Reshaping a minibinder for cyclic pyranopterin monophosphate synthase

The target is bacterial cyclic pyranopterin monophosphate synthase, an enzyme of molybdenum cofactor biosynthesis. Every structure and binding outcome here is computed, not measured.

Target sequence: MSGKLTHIDQTGAANMVDVGSKDETERQAVAEGAVRMKPETLALILEGNAAKGDVIGTARLAGIMAAKRTSDLIPLCHPLMLTKVAVEIEPDENLPGLRVRALARLKGRTGVEMEALTAASVTCLTIYDMAKAVDRHMEIGSIRVIEKSGGKSGDWAVSDPALMR

Starting binder: GEDDEEEKEDIRDYLEGQKKDDKAIIKFLRRTIKKLKKKLKKMKKSGDDSSKDAKKQLKRYKKILKKAKKRLKYAKKQLKKL

Modelled complex:
Amino acid sequence: MSGKLTHIDQTGAANMVDVGSKDETERQAVAEGAVRMKPETLALILEGNAAKGDVIGTARLAGIMAAKRTSDLIPLCHPLMLTKVAVEIEPDENLPGLRVRALARLKGRTGVEMEALTAASVTCLTIYDMAKAVDRHMEIGSIRVIEKSGGKSGDWAVSDPALMR
Amino acid sequence: GEDDEEEKEDIRDYLEGQKKDDKAIIKFLRRTIKKLKKKLKKMKKSGDDSSKDAKKQLKRYKKILKKAKKRLKYAKKQLKKL
Repeated sequence: MSGKLTHIDQTGAANMVDVGSKDETERQAVAEGAVRMKPETLALILEGNAAKGDVIGTARLAGIMAAKRTSDLIPLCHPLMLTKVAVEIEPDENLPGLRVRALARLKGRTGVEMEALTAASVTCLTIYDMAKAVDRHMEIGSIRVIEKSGGKSGDWAVSDPALMR
Repeated sequence: GEDDEEEKEDIRDYLEGQKKDDKAIIKFLRRTIKKLKKKLKKMKKSGDDSSKDAKKQLKRYKKILKKAKKRLKYAKKQLKKL
């Protein structure tokens, strides 16, 4: 059974076939992002004083919540029942700043790279928002998918355990 | 009640996240402090006047490390109560 590519076919047949032929499998994607900032800003965030609140914890929660609402933000994404969403935020001296990694997973027929990207993006936005009063020139960047697994397109990315820590 | 169980799971999730954050912060600070100590040692050998800034940075990072260790210990203690 071969399916037709939905974005190429000018008829209704393209909108049904490829999804219907896929097996339900465990599907996972990992995305990354980064927020470049002054070393002084990073130190303030890592200190976690009460005046700034819990920047890292709040940003992680925001990213996790956003992944679950990806279909609300990205018009052509359908709602998905994610079985896992995880966001890791790590300081990086050389950036300098914070690096973000977001994982999304489900068992189903659809990839979850958009959910991982949304989580990483909103995590970065939340870091920016909470620290912008002390650093007006932070830069959000490096948002991309770095691992994808479980689809018939094959697994790709490094599968580096260090990238998941 | 059922509300109590959901609230406990929310608290557990928060504490697990806090624990993971502080572990990452501690790892970063230990590495950064080690680098600063080496840099400061080289500065003393060469008589570099900029050692005052490195000493100030080192003190700041050690203070942050102590705070992160306290937060980690607290999170672990609270998780055991759940």

The 82-residue binder meets the target with two helices. On helix 1, the G17 backbone and D21 engage target R60, K20 lies against target E88, I25 and F28 cover target L46, and K35 pairs with target E93. On helix 2, R60, I64, K67 and R71 gather around target E47.

Each variant is made from, and compared with, the working design, meaning the best so far. Residues belong to the binder unless marked as the target's; both chains have an R60 and an I64.

1. Problem: R60 forms a salt bridge with target E47, I64 rests on target A43, L46 and E47, and R71 hydrogen-bonds to the backbone of target L46 and E47. Is R60Y+I64N+R71E expected to increase affinity? Solution: No; a large decrease is expected. The binder docks differently, with Y60 on target T58 and L61, N64 on target L61, and E71 without a steady partner. Stripping positive charge from around target E47 probably undoes the original placement.

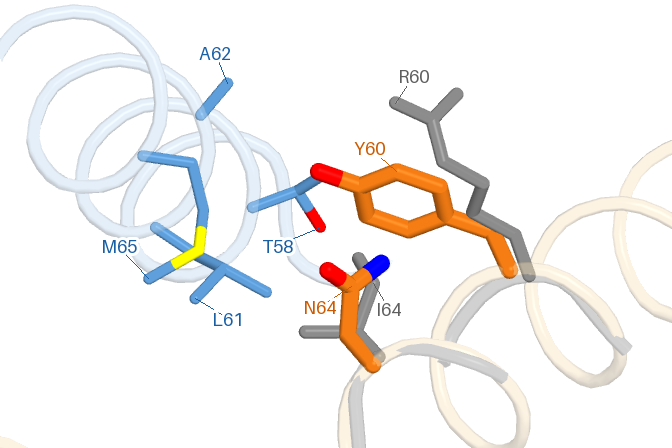
R60Y and I64N near target T58, L61 and M65, with the old binder laid onto the new pose (old side chains gray, new ones orange, target residues blue). In every panel, a dashed line is a polar contact in that particular model; the text counts only contacts that most of the models share.

2. Problem: K67 lies along target E47 and pairs with its charge, while R71 bonds to the neighboring target backbone. Does K67N+R71Y make a weaker binder? Solution: Yes, a much weaker one is predicted, and no reliable pose emerges. Both replacements are neutral, which may suit this acidic spot poorly.

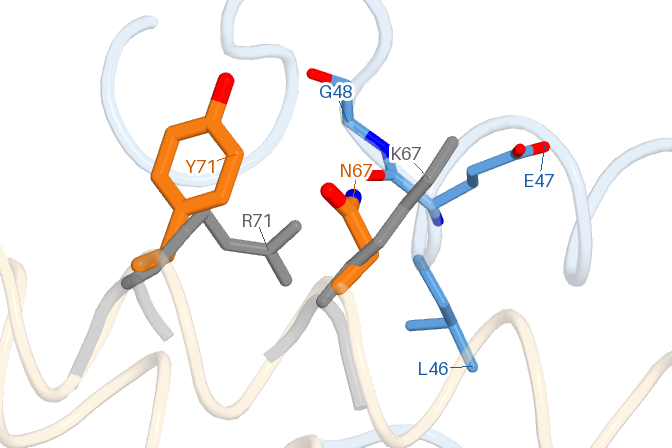
K67N and R71Y near target L46, E47 and G48, laid onto the earlier pose.

3. Problem: D21 touches target I56 and pairs with target R60, but sits near the like charge of target D54. F28 covers target L46 and P91 through E93, and R71 holds the target backbone. Does D21M+F28D+R71I bind more tightly than the working design? Solution: No, far less tightly in the prediction, which settles on no dependable placement. A carboxylate facing target L46 and acidic D92 and E93 is one plausible cost.

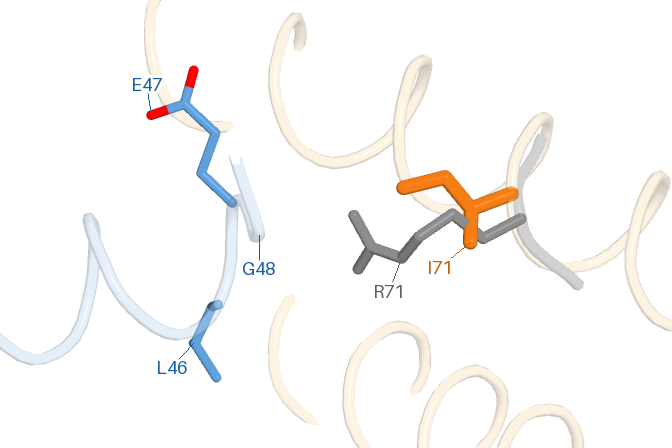
R71I near target L46, E47 and G48, laid onto the earlier pose.

4. Problem: K20 rests on target E88, and F28 spans target L46 and P91 through E93. Should K20A+F28I raise affinity? Solution: No; a steep drop is expected, with the docking left uncertain. Both side chains shrink, so lost coverage is a likely reason.

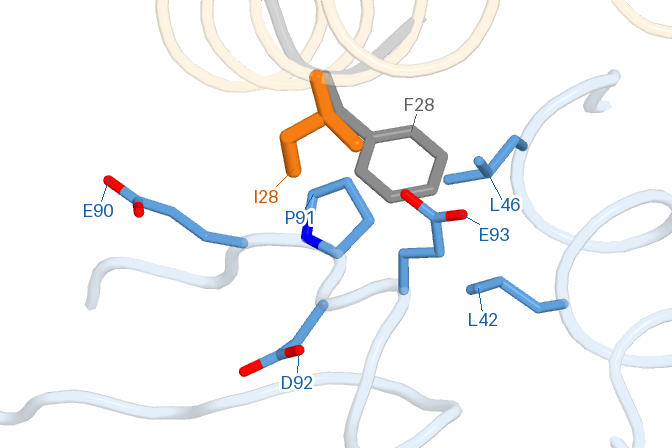
F28I near target L42, L46, P91 and E93, laid onto the earlier pose.

5. Problem: Y61 grazes target A43, I64 sits on target A43, L46 and E47, and R71 bonds to the target backbone. Does Y61F+I64L+R71A weaken binding? Solution: Yes, greatly, according to the prediction, and no trustworthy pose remains. Alanine cannot supply arginine's side-chain hydrogen bonds, though the two subtler mutations may also matter.

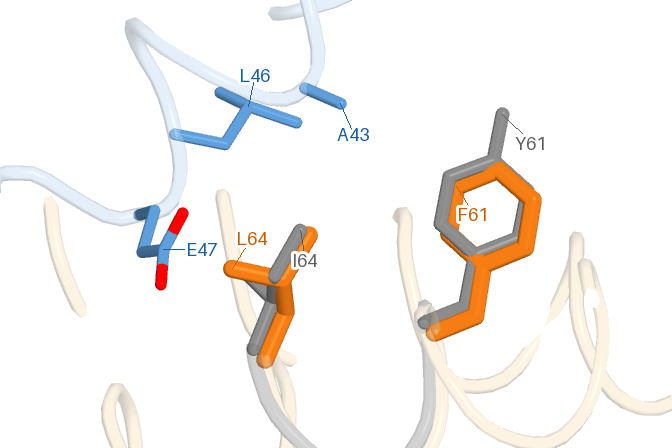
Y61F and I64L near target A43, L46 and E47, laid onto the earlier pose.

6. Problem: I25 leans on target L46, and K35 forms a salt bridge with target E93. Does I25Y+K35R bind more tightly? Solution: No, it is predicted to bind far less tightly, and its position is unresolved. Arginine keeps the charge, so the suspicion falls on a tyrosine too bulky for its site.

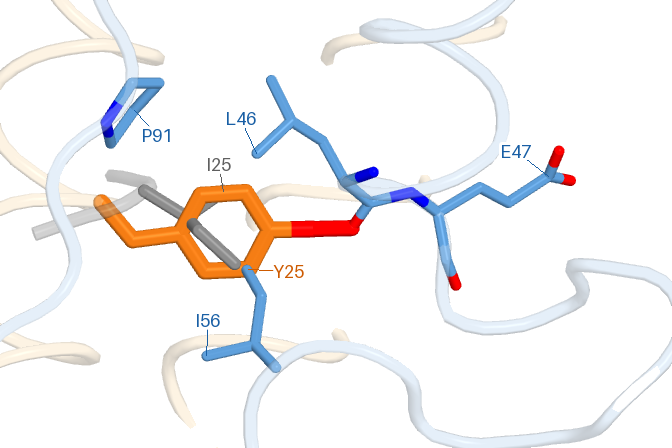
I25Y near target L46, I56 and P91.

7. Problem: Y14 only brushes target D54, while F28 lies across target L46 and P91 through E93. Is Y14H+F28R expected to increase affinity? Solution: No; a large decrease is expected, with no convincing pose. Arginine could complement the nearby acids, but probably replaces the ring poorly on the nonpolar surface.

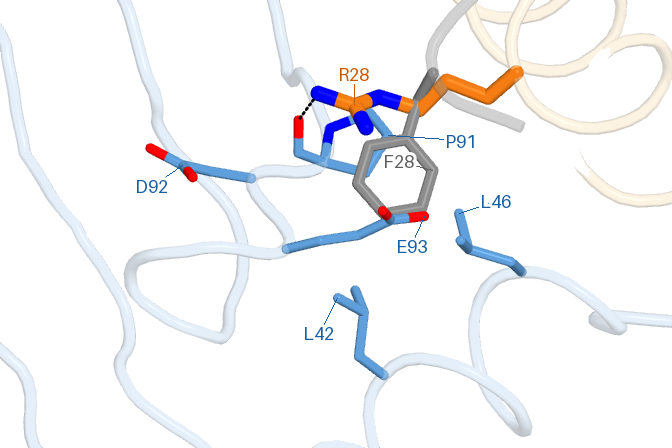
F28R near target L46, P91, D92 and E93.

8. Problem: The G17 backbone hydrogen-bonds to target R60, Q18 skims that same arginine, and I25 contacts target L46. Does G17D+Q18K+I25L make a weaker binder? Solution: Yes, a far weaker one is predicted. D17 lies against target R60, K18 pairs with target D54, and L25 stays on target L46. However, D21, I64 and K67 lose packing on target I56, A43 and E47, respectively. A side chain replacing glycine may disturb the fit.

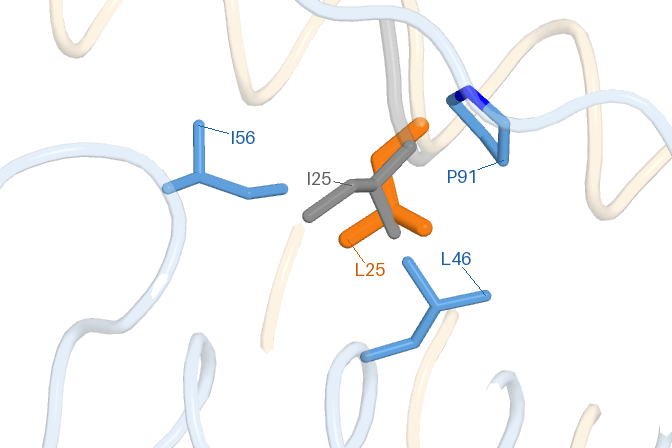
I25L near target L46, I56 and P91.

9. Problem: D49 has no steady target contact, while R60 pairs with target E47. Does D49N+R60A bind more tightly? Solution: No, much less tightly by prediction. Neither new residue holds on to the target, and the pose shifts. The lost salt bridge is the likelier cause, consistent with the displacement in variant 1.

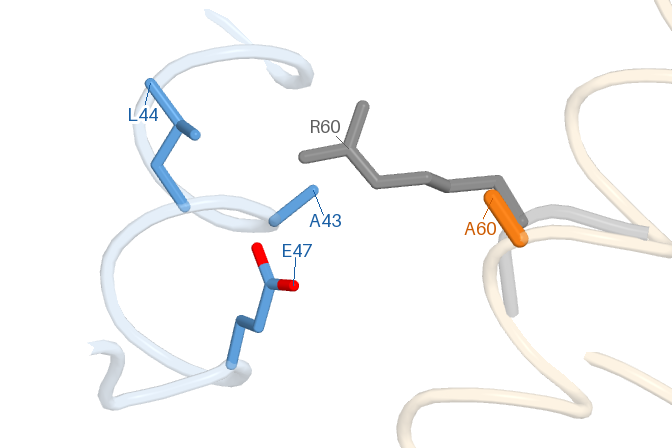
R60A near target A43, L44 and E47.

10. Problem: K20 contacts target E88, D21 sits among target D54, I56 and R60, and R71 bonds to the target backbone. Should K20I+D21E+R71F raise affinity? Solution: No; a large fall is expected, and no pose can be trusted. Removing positive charges while keeping an acid near target D54 may be unfavorable. The working design is still the starting sequence.

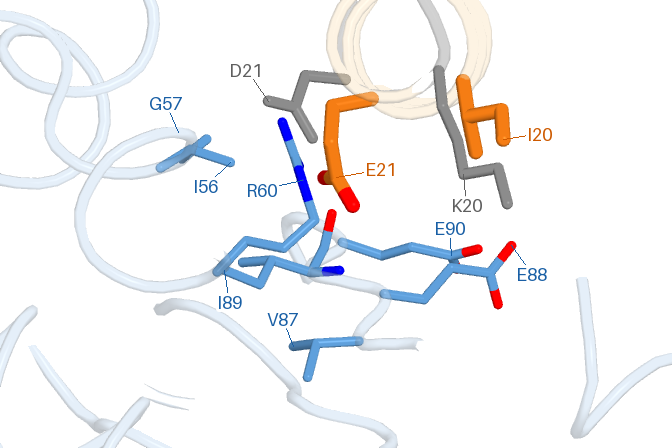
K20I and D21E near target I56, R60, E88 and I89, laid onto the earlier pose.

11. Problem: D21 pairs with target R60 while lying close to target D54, and I25 rests on target L46. Does D21T+I25T weaken binding? Solution: No, it is predicted to strengthen it, and both mutations enter the working design. T21 nestles against target R60 and I89 and hydrogen-bonds to the backbone of target I89, while T25 just grazes target L46 and P91. D10 now pairs with target K68, D13 reaches target K84, and the backbone bond to target R60 passes from G17 to Y14. I64 and K67 give up some packing. Smaller, neutral side chains may relieve repulsion and let helix 1 settle along the target.

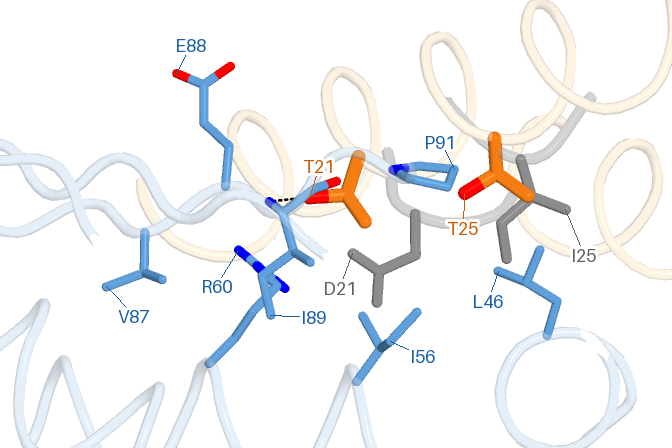
D21T and I25T near target L46, R60, I89 and P91.

12. Problem: D10 pairs with target K68, G17 lightly touches target R60, V87 and E88, and L36 has no steady partner. Does D10E+G17A+L36Y bind more tightly than the working design? Solution: No, it is modelled as binding less tightly. The mutated positions keep much the same contacts. Around target R60, the hydrogen bonds from Y14 and Q18 disappear and T21 trades packing for a hydrogen bond, while Y14 bonds to the backbone of target G57. Alanine's methyl group may nudge the helix.

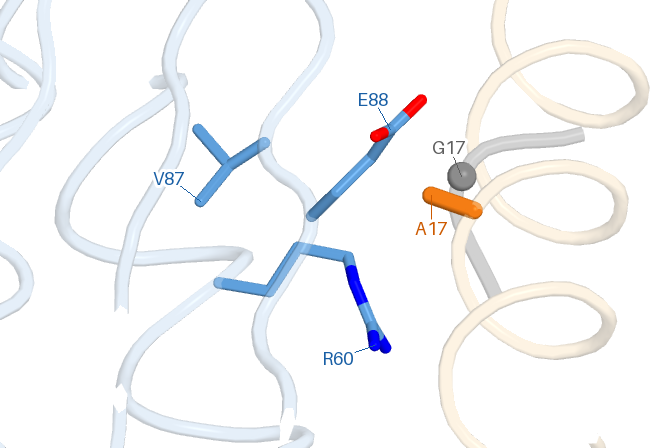
G17A near target R60, V87 and E88.

13. Problem: K63 makes no lasting target contact, and I64 sits on target L46 and E47. Is K63R+I64V expected to increase affinity? Solution: No; a large decrease is expected. R63 gains a salt bridge with target E47 and V64 keeps isoleucine's partners, but F28 loses its contact with target L42. Valine may fill the space less well, though the contacts hardly explain so large a drop.

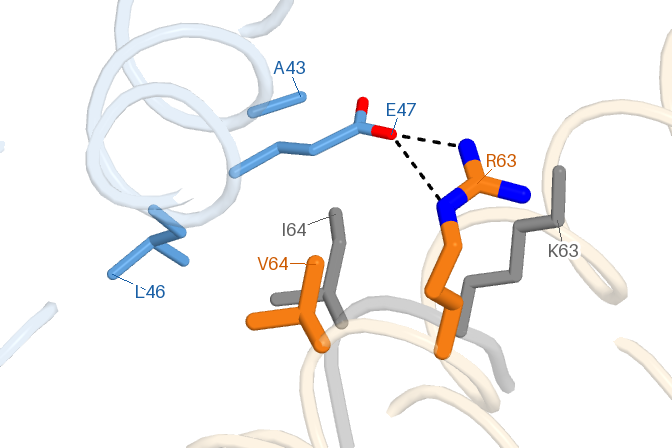
K63R and I64V near target A43, L46 and E47.

14. Problem: D13 rests on target K84, Y14 lies on target R60 and I64, and F28 covers target L42, L46, P91 and E93. Does D13G+Y14H+F28V make a weaker binder? Solution: Yes, a weaker one is predicted. G13 leaves target K84, H14 lies on target G57 and R60, and V28 retains only target P91 and E93. E6 gains a salt bridge to target K68, but K35 loses its own to target E93. Reduced nonpolar coverage is the likely cost.

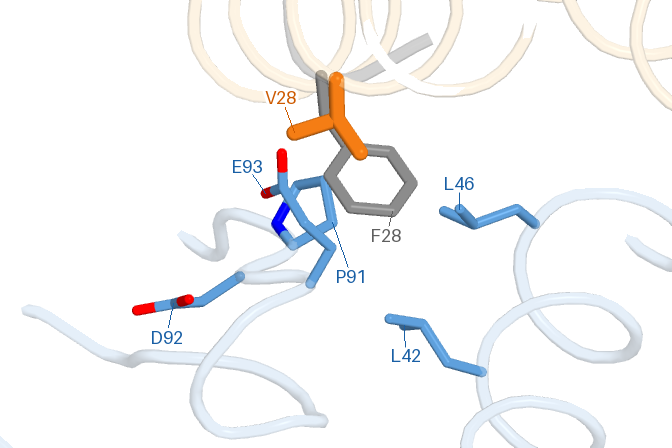
F28V near target L42, L46, P91 and E93.

15. Problem: Y14 lies on target R60 and I64, T32 barely reaches target E93, and K63 has no steady partner. Does Y14F+T32M+K63R bind more tightly? Solution: Yes, tighter binding is predicted, and all three mutations join the working design. F14 keeps the backbone bond to target R60 and extends its packing to target L61. M32 lies against target E93 and R63 pairs with target E47, while Y61 slips off target A43. A ring without a hydroxyl plausibly suits the nonpolar patch, but no mutation can be credited alone. The return of R63 here points to I64V as the liability in variant 13.

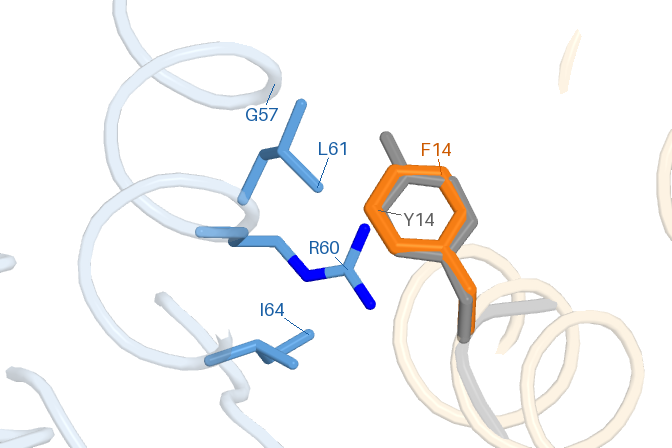
Y14F near target G57, R60, L61 and I64.

16. Problem: G17 sits lightly against target R60, V87 and E88, and I64 rests on target L46 and E47. Should G17A+I64V raise affinity? Solution: No; a decrease is expected. A17 presses on target R60, and V64 keeps the same partners. T21 and T25 gain contacts, but D10 and D13 lose their holds on target K68 and K84, and F14 loses its backbone bond. As in variant 12, alanine may unseat this stretch of helix 1.

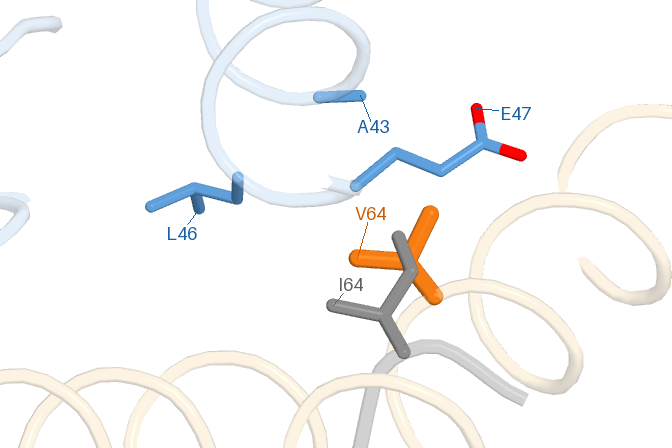
I64V near target A43, L46 and E47.

17. Problem: D13 forms a salt bridge with target K84, and F28 covers target L42, L46, P91 and E93. Does D13Y+F28V weaken binding? Solution: Yes, weaker binding is predicted. Y13 touches target K84 without the charge pairing, and V28 again misses both target leucines. F14 leaves target I64, and its backbone bond passes to G17. The lost charge and the lost ring probably both count.

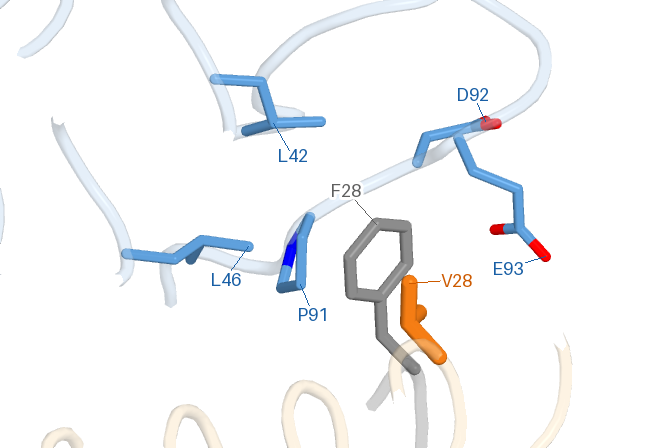
F28V near target L42, L46, P91 and E93.

The best design is variant 15, which carries Y14F+D21T+I25T+T32M+K63R. It is predicted to bind far better than the start, with a confidently modelled interface.

Final binder: GEDDEEEKEDIRDFLEGQKKTDKATIKFLRRMIKKLKKKLKKMKKSGDDSSKDAKKQLKRYKRILKKAKKRLKYAKKQLKKL

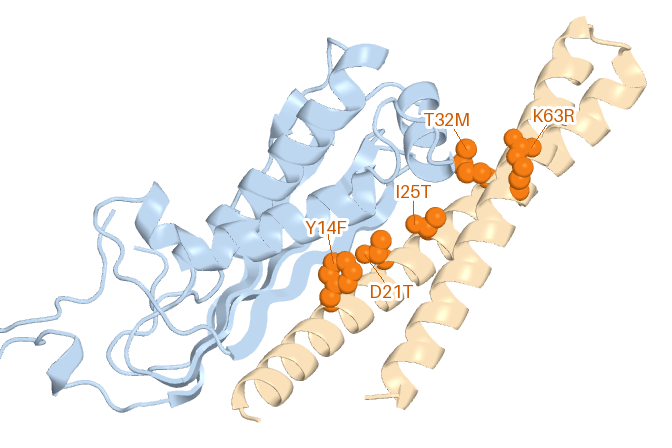
The final complex, with the target pale blue, the binder pale orange and the side chains that differ from the start as orange spheres.

The predictions favor phenylalanine at two nonpolar patches: position 14 against target R60, L61 and I64, and position 28 against target L42, L46 and P91. Between them, they favor glycine at 17, glutamine at 18 to hydrogen-bond with target R60, and small, neutral threonines at 21 and 25, the first bonding to the target I89 backbone. Methionine at 32 rests on target E93, and isoleucine at 64 covers target L46.

The favored charges complement the target's: D10 and D13 face target K68 and K84, K20 and K35 face target E88 and E93, and arginines at 60 and 63 converge on target E47.

Since mutations always come in groups, the cautions are inferences. The predictions argue against replacing F28, I64, R60 or R71, adding a side chain at 17, putting a bulky ring at 25, or keeping an acid at 21 beside target D54.